Nanobody design review: an archaeal ArsR-type helix-turn-helix protein

The starting design is a 119-residue nanobody set against an archaeal HTH ArsR-type domain-containing protein. Nothing here is measured: all structures and outcomes come from computational prediction. Residues are numbered sequentially along each chain, not by an antibody scheme.

Target: MEEETNLVKFFGDNPFVRILDSLIDNIGEDYSKKEIQELAGISKASLFSHWAKLEGLNLVKVTRVFGKTKLFTLNTKSQLIKDILKFEARMIEETIPKETISVKA

Starting design: QVQLVESGGGLVQAGGSLRLSCAASGSISSKDTMGWYRQAPGKQRELVAAIPPLDFILYADSVKGRFTISRDNAKNTVYLQMNSLKPGDTAVYYCNLVRRKSMYQSNYWGQGTQVTVSS

Here is the predicted structure of the unmutated complex.
């Protein structure tokens, strides 16, 4: 019984969210930009246009460098990433049937 | 197909401790996030603690410093050590497993275990 991730439910299905979901799916692993593009299922242009925002918000960090190729991972030390992951966990409680949430009288 | 079985609930006096266990069976991945939620009568189910597959752990503010989540990957088991229990911790505690893939996820829930903290 699959459903959309909470990021998709709340923010929509767009390249920025696809990049985040892909990195969260593979938390702790590092990838090149090309590998992230492939994981997210987005165009090279879309990756390029959103990458500065990912770096500027401290959502990714460099782990290794091989010549001109950098590998990136989700920056789990970022408070914004911690808040995003906490949001993901809290949205599970929002899918509980309204009867159990609102019945207290 | 994932099955979750909680254990370790019961009656305890305020200030006491309990340790909850959740054993996961079936098709389990080291990338799955496991966690504990609780629901008191007439209240919504709320996050208590979650442990992603890495060194990042999430706690509700109300339990920080008192509860500790841990995971034994070899046994596919997650634990919740609950210390300094208060009557307000009384609830049914549910184990949860979240499996993510791309823009989709699946949630698996245990049947719950009752924790009752008496004055």
């Amino acid at each position: 019984m699959e459903e959309e991730t909470n990021l998709v439910k709340f923010f929509g299905d767009n390249p920025f969210v696809r990049i985040l979901d892909s990195l969260i799916d593979n938390i702790g692993e590092d990838y090149s930009k090309k590998e992230i593009q492939e994981l997210a299922g987005i165009s090279k242009a879309s990756l390029f246009s959103h990458w500065a925002k990912l770096e500027g918000l401290n959502l990714v960090k460099v782990t290794r460098v091989f010549g001109k190729t950098k590998l990136f991972t989700l920056n789990t030390k970022s408070q914004l990433i911690k808040d995003i992951l906490k949001f993901e966990a809290r949205m599970i409680e929002e899918t509980i049937p309204k009867e159990t949430i609102s019945v207290k009288a | 197909q994932v099955q979750l079985v909680e254990s370790g609930g019961g009656l305890v006096q305020a200030g006491g401790s309990l340790r909850l266990s959740c054993a996961a069976s079936g098709s389990i991945s080291s990338k799955d996030t496991m966690g504990w939620y609780r629901q008191a009568p007439g209240k919504q189910r709320e996050l208590v603690a979650a442990i992603p597959p890495l060194d990042f752990i999430l706690y509700a503010d109300s339990v920080k410093g008192r509860f500790t989540i841990s995971r034994d990957n070899a046994k596919n088991t997650v634990y919740l050590q609950m210390n300094s229990l208060k009557p307000g911790d009384t609830a049914v505690y549910y184990c949860n497993l979240v499996r993510r893939k791309s823009m989709y996820q699946s949630n698996y829930w245990g049947q719950g275990t009752q924790v009752t903290v008496s004055s």

The binder's CDR3 runs alongside the target's N-terminal tail, pairing backbones through Met103 and Gln105, while its Arg100 forms salt bridges with target Asp21, Asp25 and Glu88. CDR2 covers target Ile27 and the helix bearing Lys82, Leu85 and Lys86. Framework side chains rest on target Ala89, Ile92 and Ile96. Each step edits the binder and is compared with the current lead, initially this design.

1. With Ser102Thr, Met103Trp and Tyr104Thr in CDR3, the simulated complex is less favorable than the current lead. Thr102 loses the backbone hydrogen bond to target Asp25. Trp103 keeps the backbone pairing but trades target Val8 and Asp13 for Asp21 and Ala40. Thr104's new hydrogen bond to target Glu2 apparently does not compensate, and the edits are dropped.

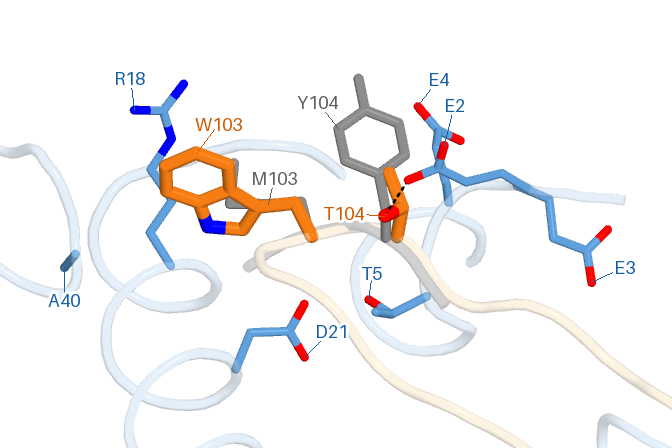
Met103Trp and Tyr104Thr near target Glu2, Thr5 and Arg18, with old side chains gray, new ones orange and target residues blue. Each close-up shows one of several predicted models, with close polar atoms joined by dashes; the discussion ignores those that don't recur across predictions.

2. Leu58Val in CDR2 and Ser106Thr in CDR3 make the binder stickier in the model, and both carry forward. The shorter Val58 keeps target Lys86 and adds Ala89, perhaps seating closer to that helix. Position 106 still only grazes the target's tail, so contacts reveal little about its share.

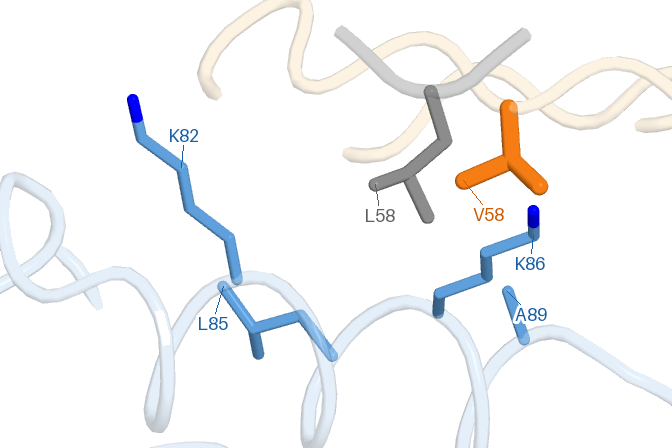
Leu58Val beside target Lys86 and Ala89.

3. If the binder takes Ala50Leu and Met103Phe, the complex is predicted to be less stable, so the current lead stays. Leu50 in CDR2 now presses on target Ala89. Phe103 reaches target Ala40 but loses Val8, Asp13 and Val17, suggesting that a rigid ring follows this surface less well than flexible methionine.

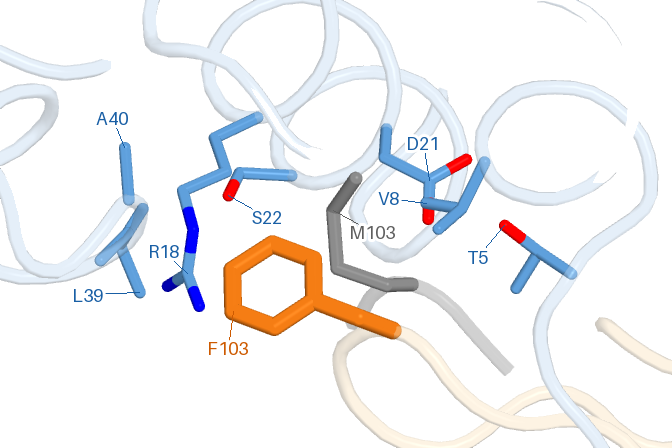
Met103Phe among target Val8, Arg18, Asp21 and Ala40.

4. Following Pro53Gln, Phe56Trp and Met103Tyr, predicted binding falls sharply, and the set is dropped. Gln53 hydrogen-bonds to the backbone of target Ile27, and Tyr103 to target Arg18 and Ala40. However, the bulkier Trp56 leaves target Lys82, Tyr103 loses much of methionine's packing, and the whole binder shifts.

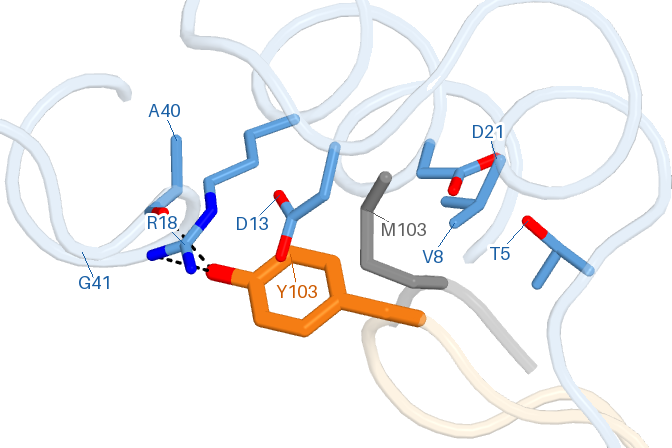
Met103Tyr near target Val8, Arg18 and Ala40.

5. Leu54Ile and Tyr104Asn are expected to strengthen binding, and they join the current lead. Ile54 stays on target Ile27, while Asn104 retains target Glu2 and Glu3 but releases Glu4. The gain is not evident from these contacts, though position 104 seems not to need a ring.

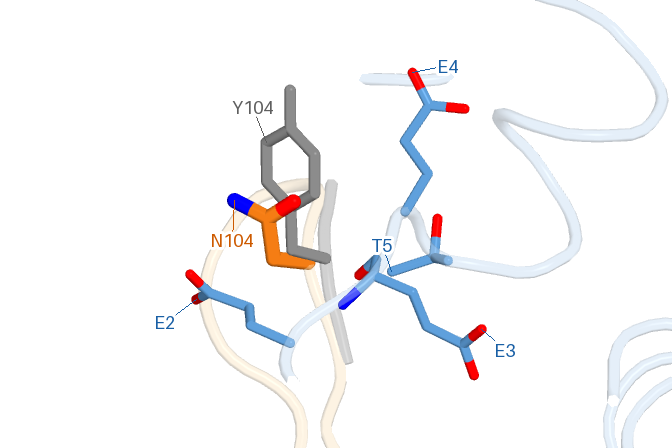
Tyr104Asn alongside target Glu2, Glu3 and Glu4.

6. The Arg100His, Met103Lys and Asn104Arg variant is predicted to bind far less favorably than the current lead, which stands. His100 hydrogen-bonds to target Asp25 but, being shorter and mostly neutral, makes none of arginine's salt bridges. Lys103 brings a positive charge close to target Arg18. Both plausibly hurt, while Arg104 keeps the previous contacts.

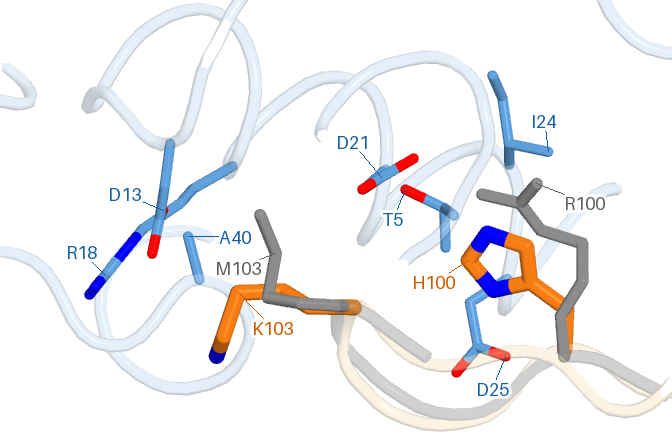
Arg100His and Met103Lys near target Arg18, Asp21 and Asp25.

7. Asn96Trp, Ser102Tyr and Met103Ile leave the binder far less sticky in the model and are discarded. The variant cannot be placed reliably, so its contacts offer no explanation. Previously, Asn96 only brushed target Ile92, Ser102 bonded to target Asp25, and Met103 lay against target Val8, Arg18 and Asp21.

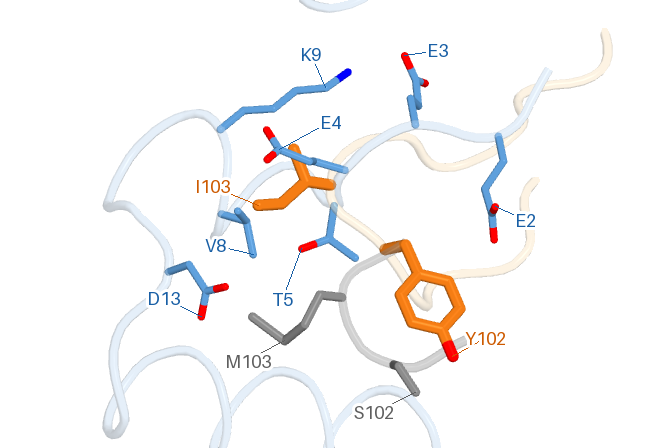
Ser102Tyr and Met103Ile, overlaid on the earlier design's pose, near target Glu3, Thr5 and Val8.

8. Given Asn104Val and Thr106Ser, the computed complex is less stable, and neither is kept. Position 104 still lies on target Glu2 and Glu3, and position 106 remains peripheral, so contacts do not account for the loss. Together with step 2, this hints at a preference for Thr106.

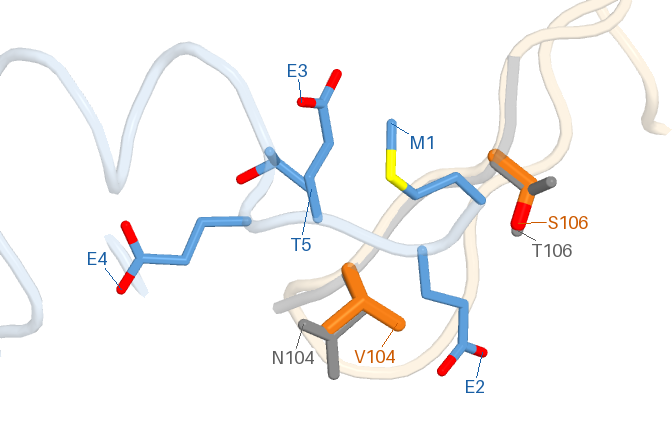
Asn104Val and Thr106Ser along target Met1, Glu2 and Glu3.

9. After Phe56Gly, Ser102Lys and Gln105Lys, modelled binding is reduced, leaving the current lead in place. Glycine gives up the packing on target Lys82 and Leu85, and the binder moves. Lys102 preserves its backbone bond. Lys105 gains a salt bridge to target Glu3 but approaches target Lys9, where repulsion may offset it.

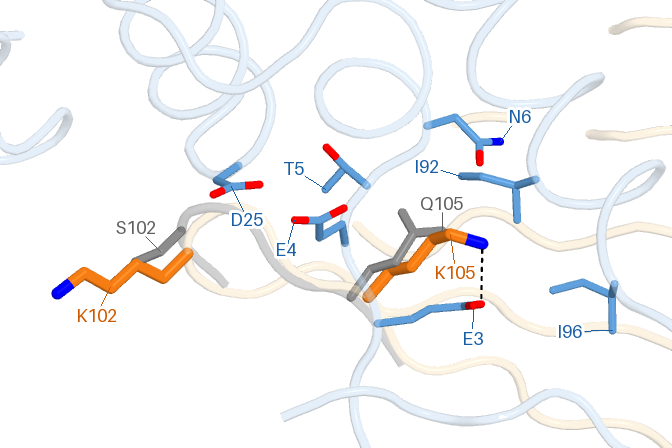
Ser102Lys and Gln105Lys near target Glu3, Asn6 and Asp25.

10. The prediction is that Lys101Gly, Ser102Phe and Asn104Leu strengthen binding, and all three carry forward. Position 101 remains marginal, Phe102 keeps the backbone bond to target Asp25, and Leu104 packs only on target Glu2. These positions gain no contact; glycine may ease the loop's turn, but that is conjecture.

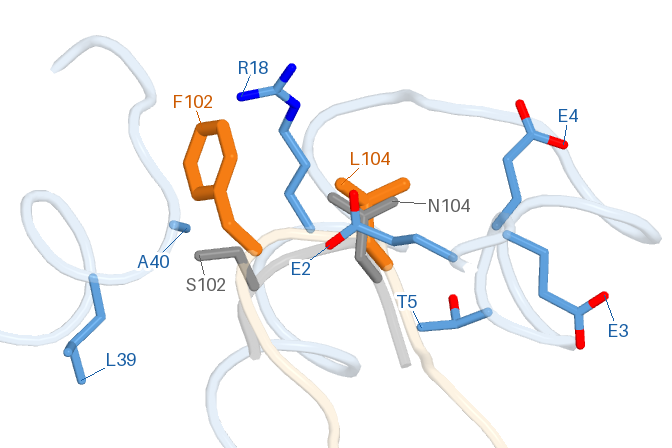
Ser102Phe and Asn104Leu near target Glu2, Arg18 and Leu39.

11. The Ile54Leu and Met103Gly variant is predicted to bind less favorably and is set aside. Leu54 keeps target Ile27 but swaps Thr76 for Gly28. Gly103 gains a backbone bond to target Asp25, yet loses the pairing with Thr5 and the packing on Val8, Arg18 and Asp21, probably the greater cost.

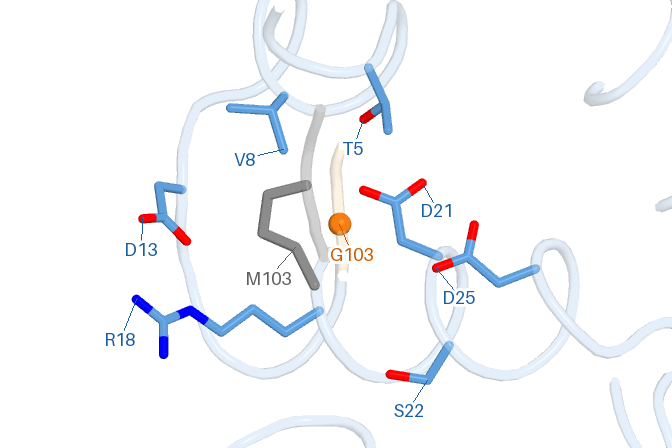
Met103Gly near target Thr5, Val8, Arg18 and Asp25.

12. Arg100Asn and Gly101Arg render the modelled binder far less sticky, so both are dropped. Asn100 hardly reaches the target, and the salt bridges to its Asp21, Asp25 and Glu88 vanish. Arg101 pairs with target Glu2 instead, suggesting that a charge one position along is no substitute.

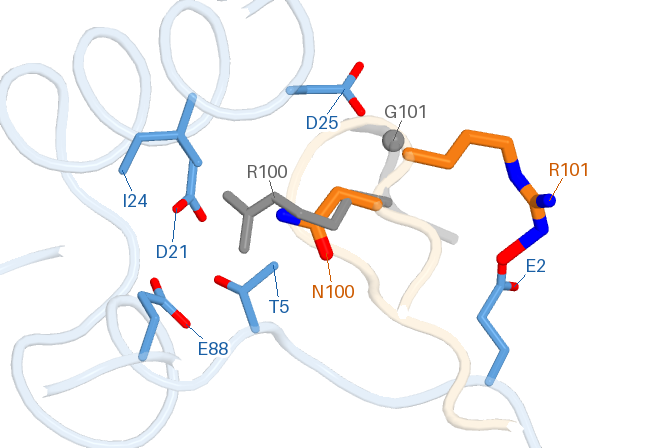
Arg100Asn and Gly101Arg near target Glu2, Asp21, Asp25 and Glu88.

13. With Val58Tyr, Arg100Met and Asn107Ile, the complex is predicted to be much less stable, and the current lead holds. Tyr58 stays on target Lys86 and Ile107 pairs backbones with target Met1. Met100 is long but uncharged and retains only target Thr5. The pose shifts, plausibly because the salt bridges are gone.

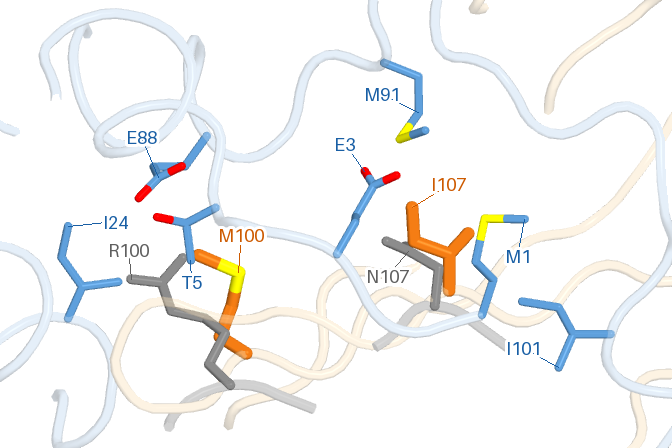
Arg100Met and Asn107Ile near target Met1, Glu3, Thr5 and Glu88.

14. Following Lys31Pro, Met103Val and Gln105Arg, computed binding drops steeply, and none is retained. No dependable pose emerges, so the cause is unresolved. The edits remove CDR1's salt bridge partner for target Glu29 and alter both residues that pair backbones with the target's tail.

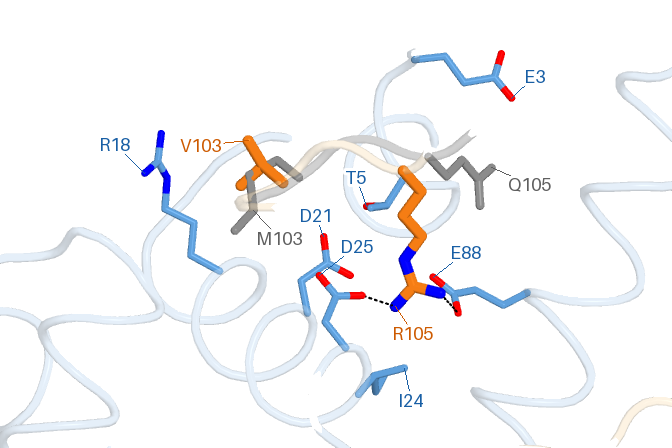
Met103Val and Gln105Arg with target Glu3, Thr5 and Arg18.

15. Gly101Tyr, Phe102Lys and Gln105Arg are expected to weaken binding and are not kept. Positions 101 and 102 engage the target as before. Arg105 adds a salt bridge to target Glu3 and several hydrogen bonds but, like lysine earlier, comes near target Lys9. That repulsion, or the loss of Gly101, could explain the result.

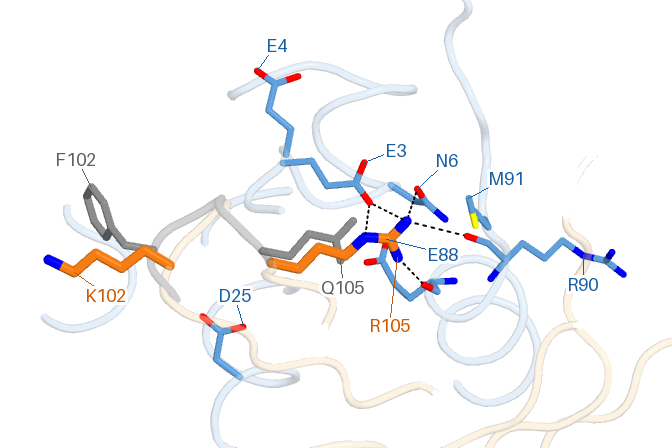
Phe102Lys and Gln105Arg near target Glu3, Asn6, Asp25 and Glu88.

16. The Pro52Ala, Phe56Leu and Asn107Gln variant is predicted to bind more favorably and becomes the current lead. Ala52 comes just within reach of target Leu85 and Ala89, and Leu56 adds target Lys86 to Lys82 and Leu85. The longer Gln107 hydrogen-bonds to target Glu3 and Thr95, where asparagine made little contact. Binder Thr33 also settles onto target Ala89 and Ile92 as framework contacts with Ala89 lapse. Any of these may contribute.

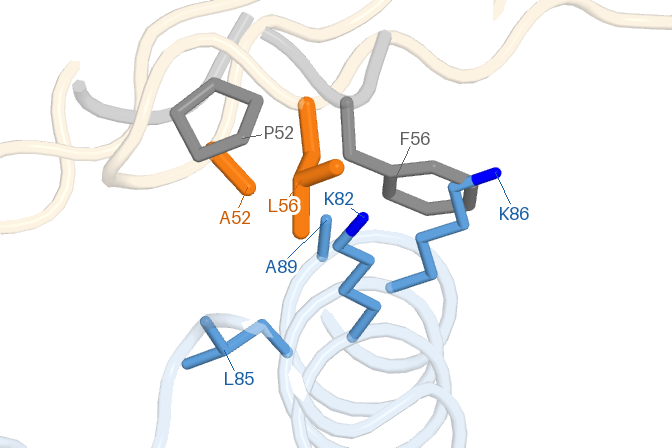
Pro52Ala and Phe56Leu by target Lys82, Leu85, Lys86 and Ala89, with the old binder overlaid on the new pose.

17. Lys31Trp, Leu56Ile and Gly101Arg are predicted to make the binder less sticky, and are dropped. Trp31 and Ile56 keep their predecessors' partners. Arg101 again finds target Glu2, but binder Arg100 loses a hydrogen bond to the backbone of target Asp21, perhaps because the loop is disturbed.

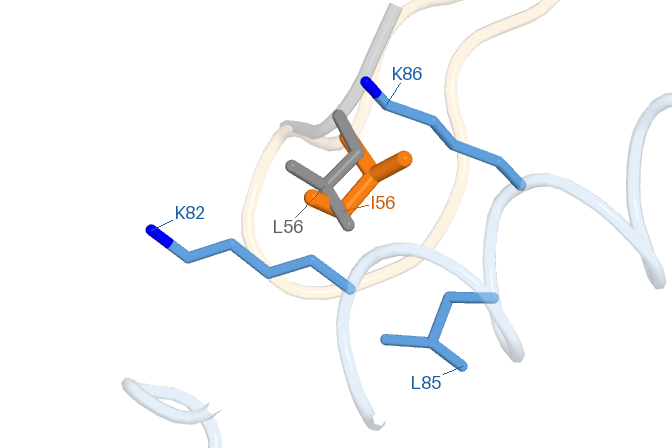
Leu56Ile against target Lys82, Leu85 and Lys86.

18. Should the binder acquire Gln105Tyr and Gln107Tyr, the modelled complex is far less stable, so the glutamines stay. The rings find new partners, including target Glu88 for Tyr105 and target Ile92 and Ile96 for Tyr107. Yet both side-chain hydrogen bonds to target Glu3 disappear, as does the bond to Thr95, suggesting that slim amides fit better here.

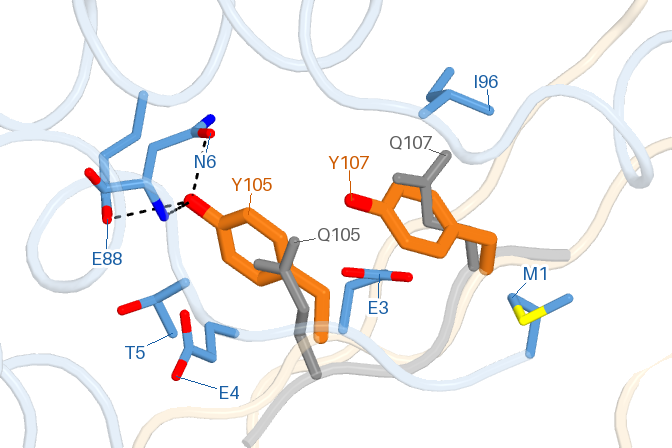
Gln105Tyr and Gln107Tyr near target Glu3, Asn6, Glu88 and Ile96.

19. After Ala50Gln, Ile54Leu and Phe102Tyr, predicted binding is reduced, and the current lead is unchanged. Gln50 hydrogen-bonds to the backbone of target Ala89 and Tyr102 keeps its backbone bond, but Leu54 loses target Ile27. That lost packing, or crowding at position 50, may be responsible.

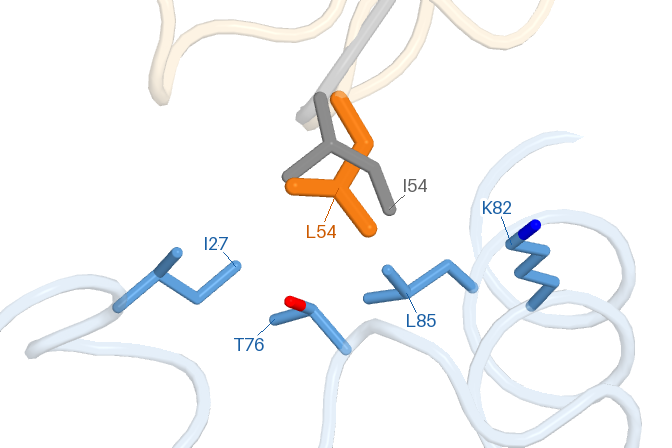
Ile54Leu near target Ile27, Thr76 and Leu85.

The best design overall comes from step 16, with a confidently modelled interface and far better predicted binding than the start. It carries Pro52Ala, Leu54Ile, Phe56Leu, Leu58Val, Lys101Gly, Ser102Phe, Tyr104Leu, Ser106Thr and Asn107Gln.

Final design: QVQLVESGGGLVQAGGSLRLSCAASGSISSKDTMGWYRQAPGKQRELVAAIAPIDLIVYADSVKGRFTISRDNAKNTVYLQMNSLKPGDTAVYYCNLVRRGFMLQTQYWGQGTQVTVSS

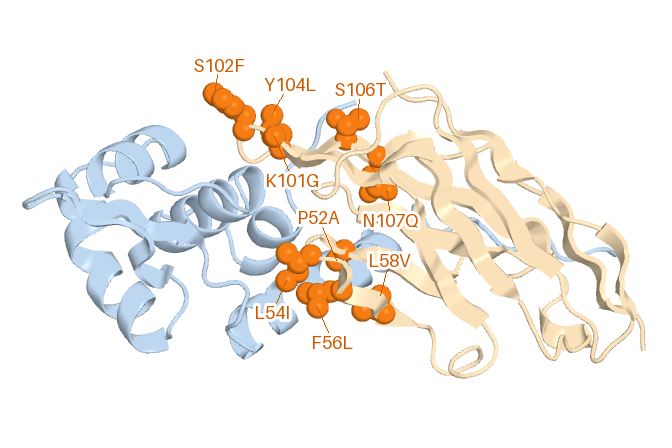
The whole final complex, with the target pale blue, the binder pale orange and side chains that differ from the start as orange spheres.

Every step combines edits, so preferences at single positions are inferences. Most clearly, the predictions favor binder Arg100 against the acidic cluster of target Asp21, Asp25 and Glu88; every variant lacking it fares far worse. They also favor flexible, uncharged Met103 beside target Arg18, and glutamines at 105 and 107 to hydrogen-bond with target Glu3. Gly101, Phe102, Leu104 and Thr106 accompany predicted gains without a clear explanation in the contacts.

In CDR2, the predictions favor modest aliphatic side chains: Ile54 on target Ile27, Thr76 and Leu85, with Leu56 and Val58 along the helix from Lys82 to Arg90. Binder Thr33, Tyr37 and Trp109 cover the nonpolar stretch of target Ala89, Ile92 and Ile96. The changes to avoid, on these predictions, are enlarging binder Ala50, putting glycine or tryptophan at 56, replacing Met103, and placing a positive charge at 105, near target Lys9.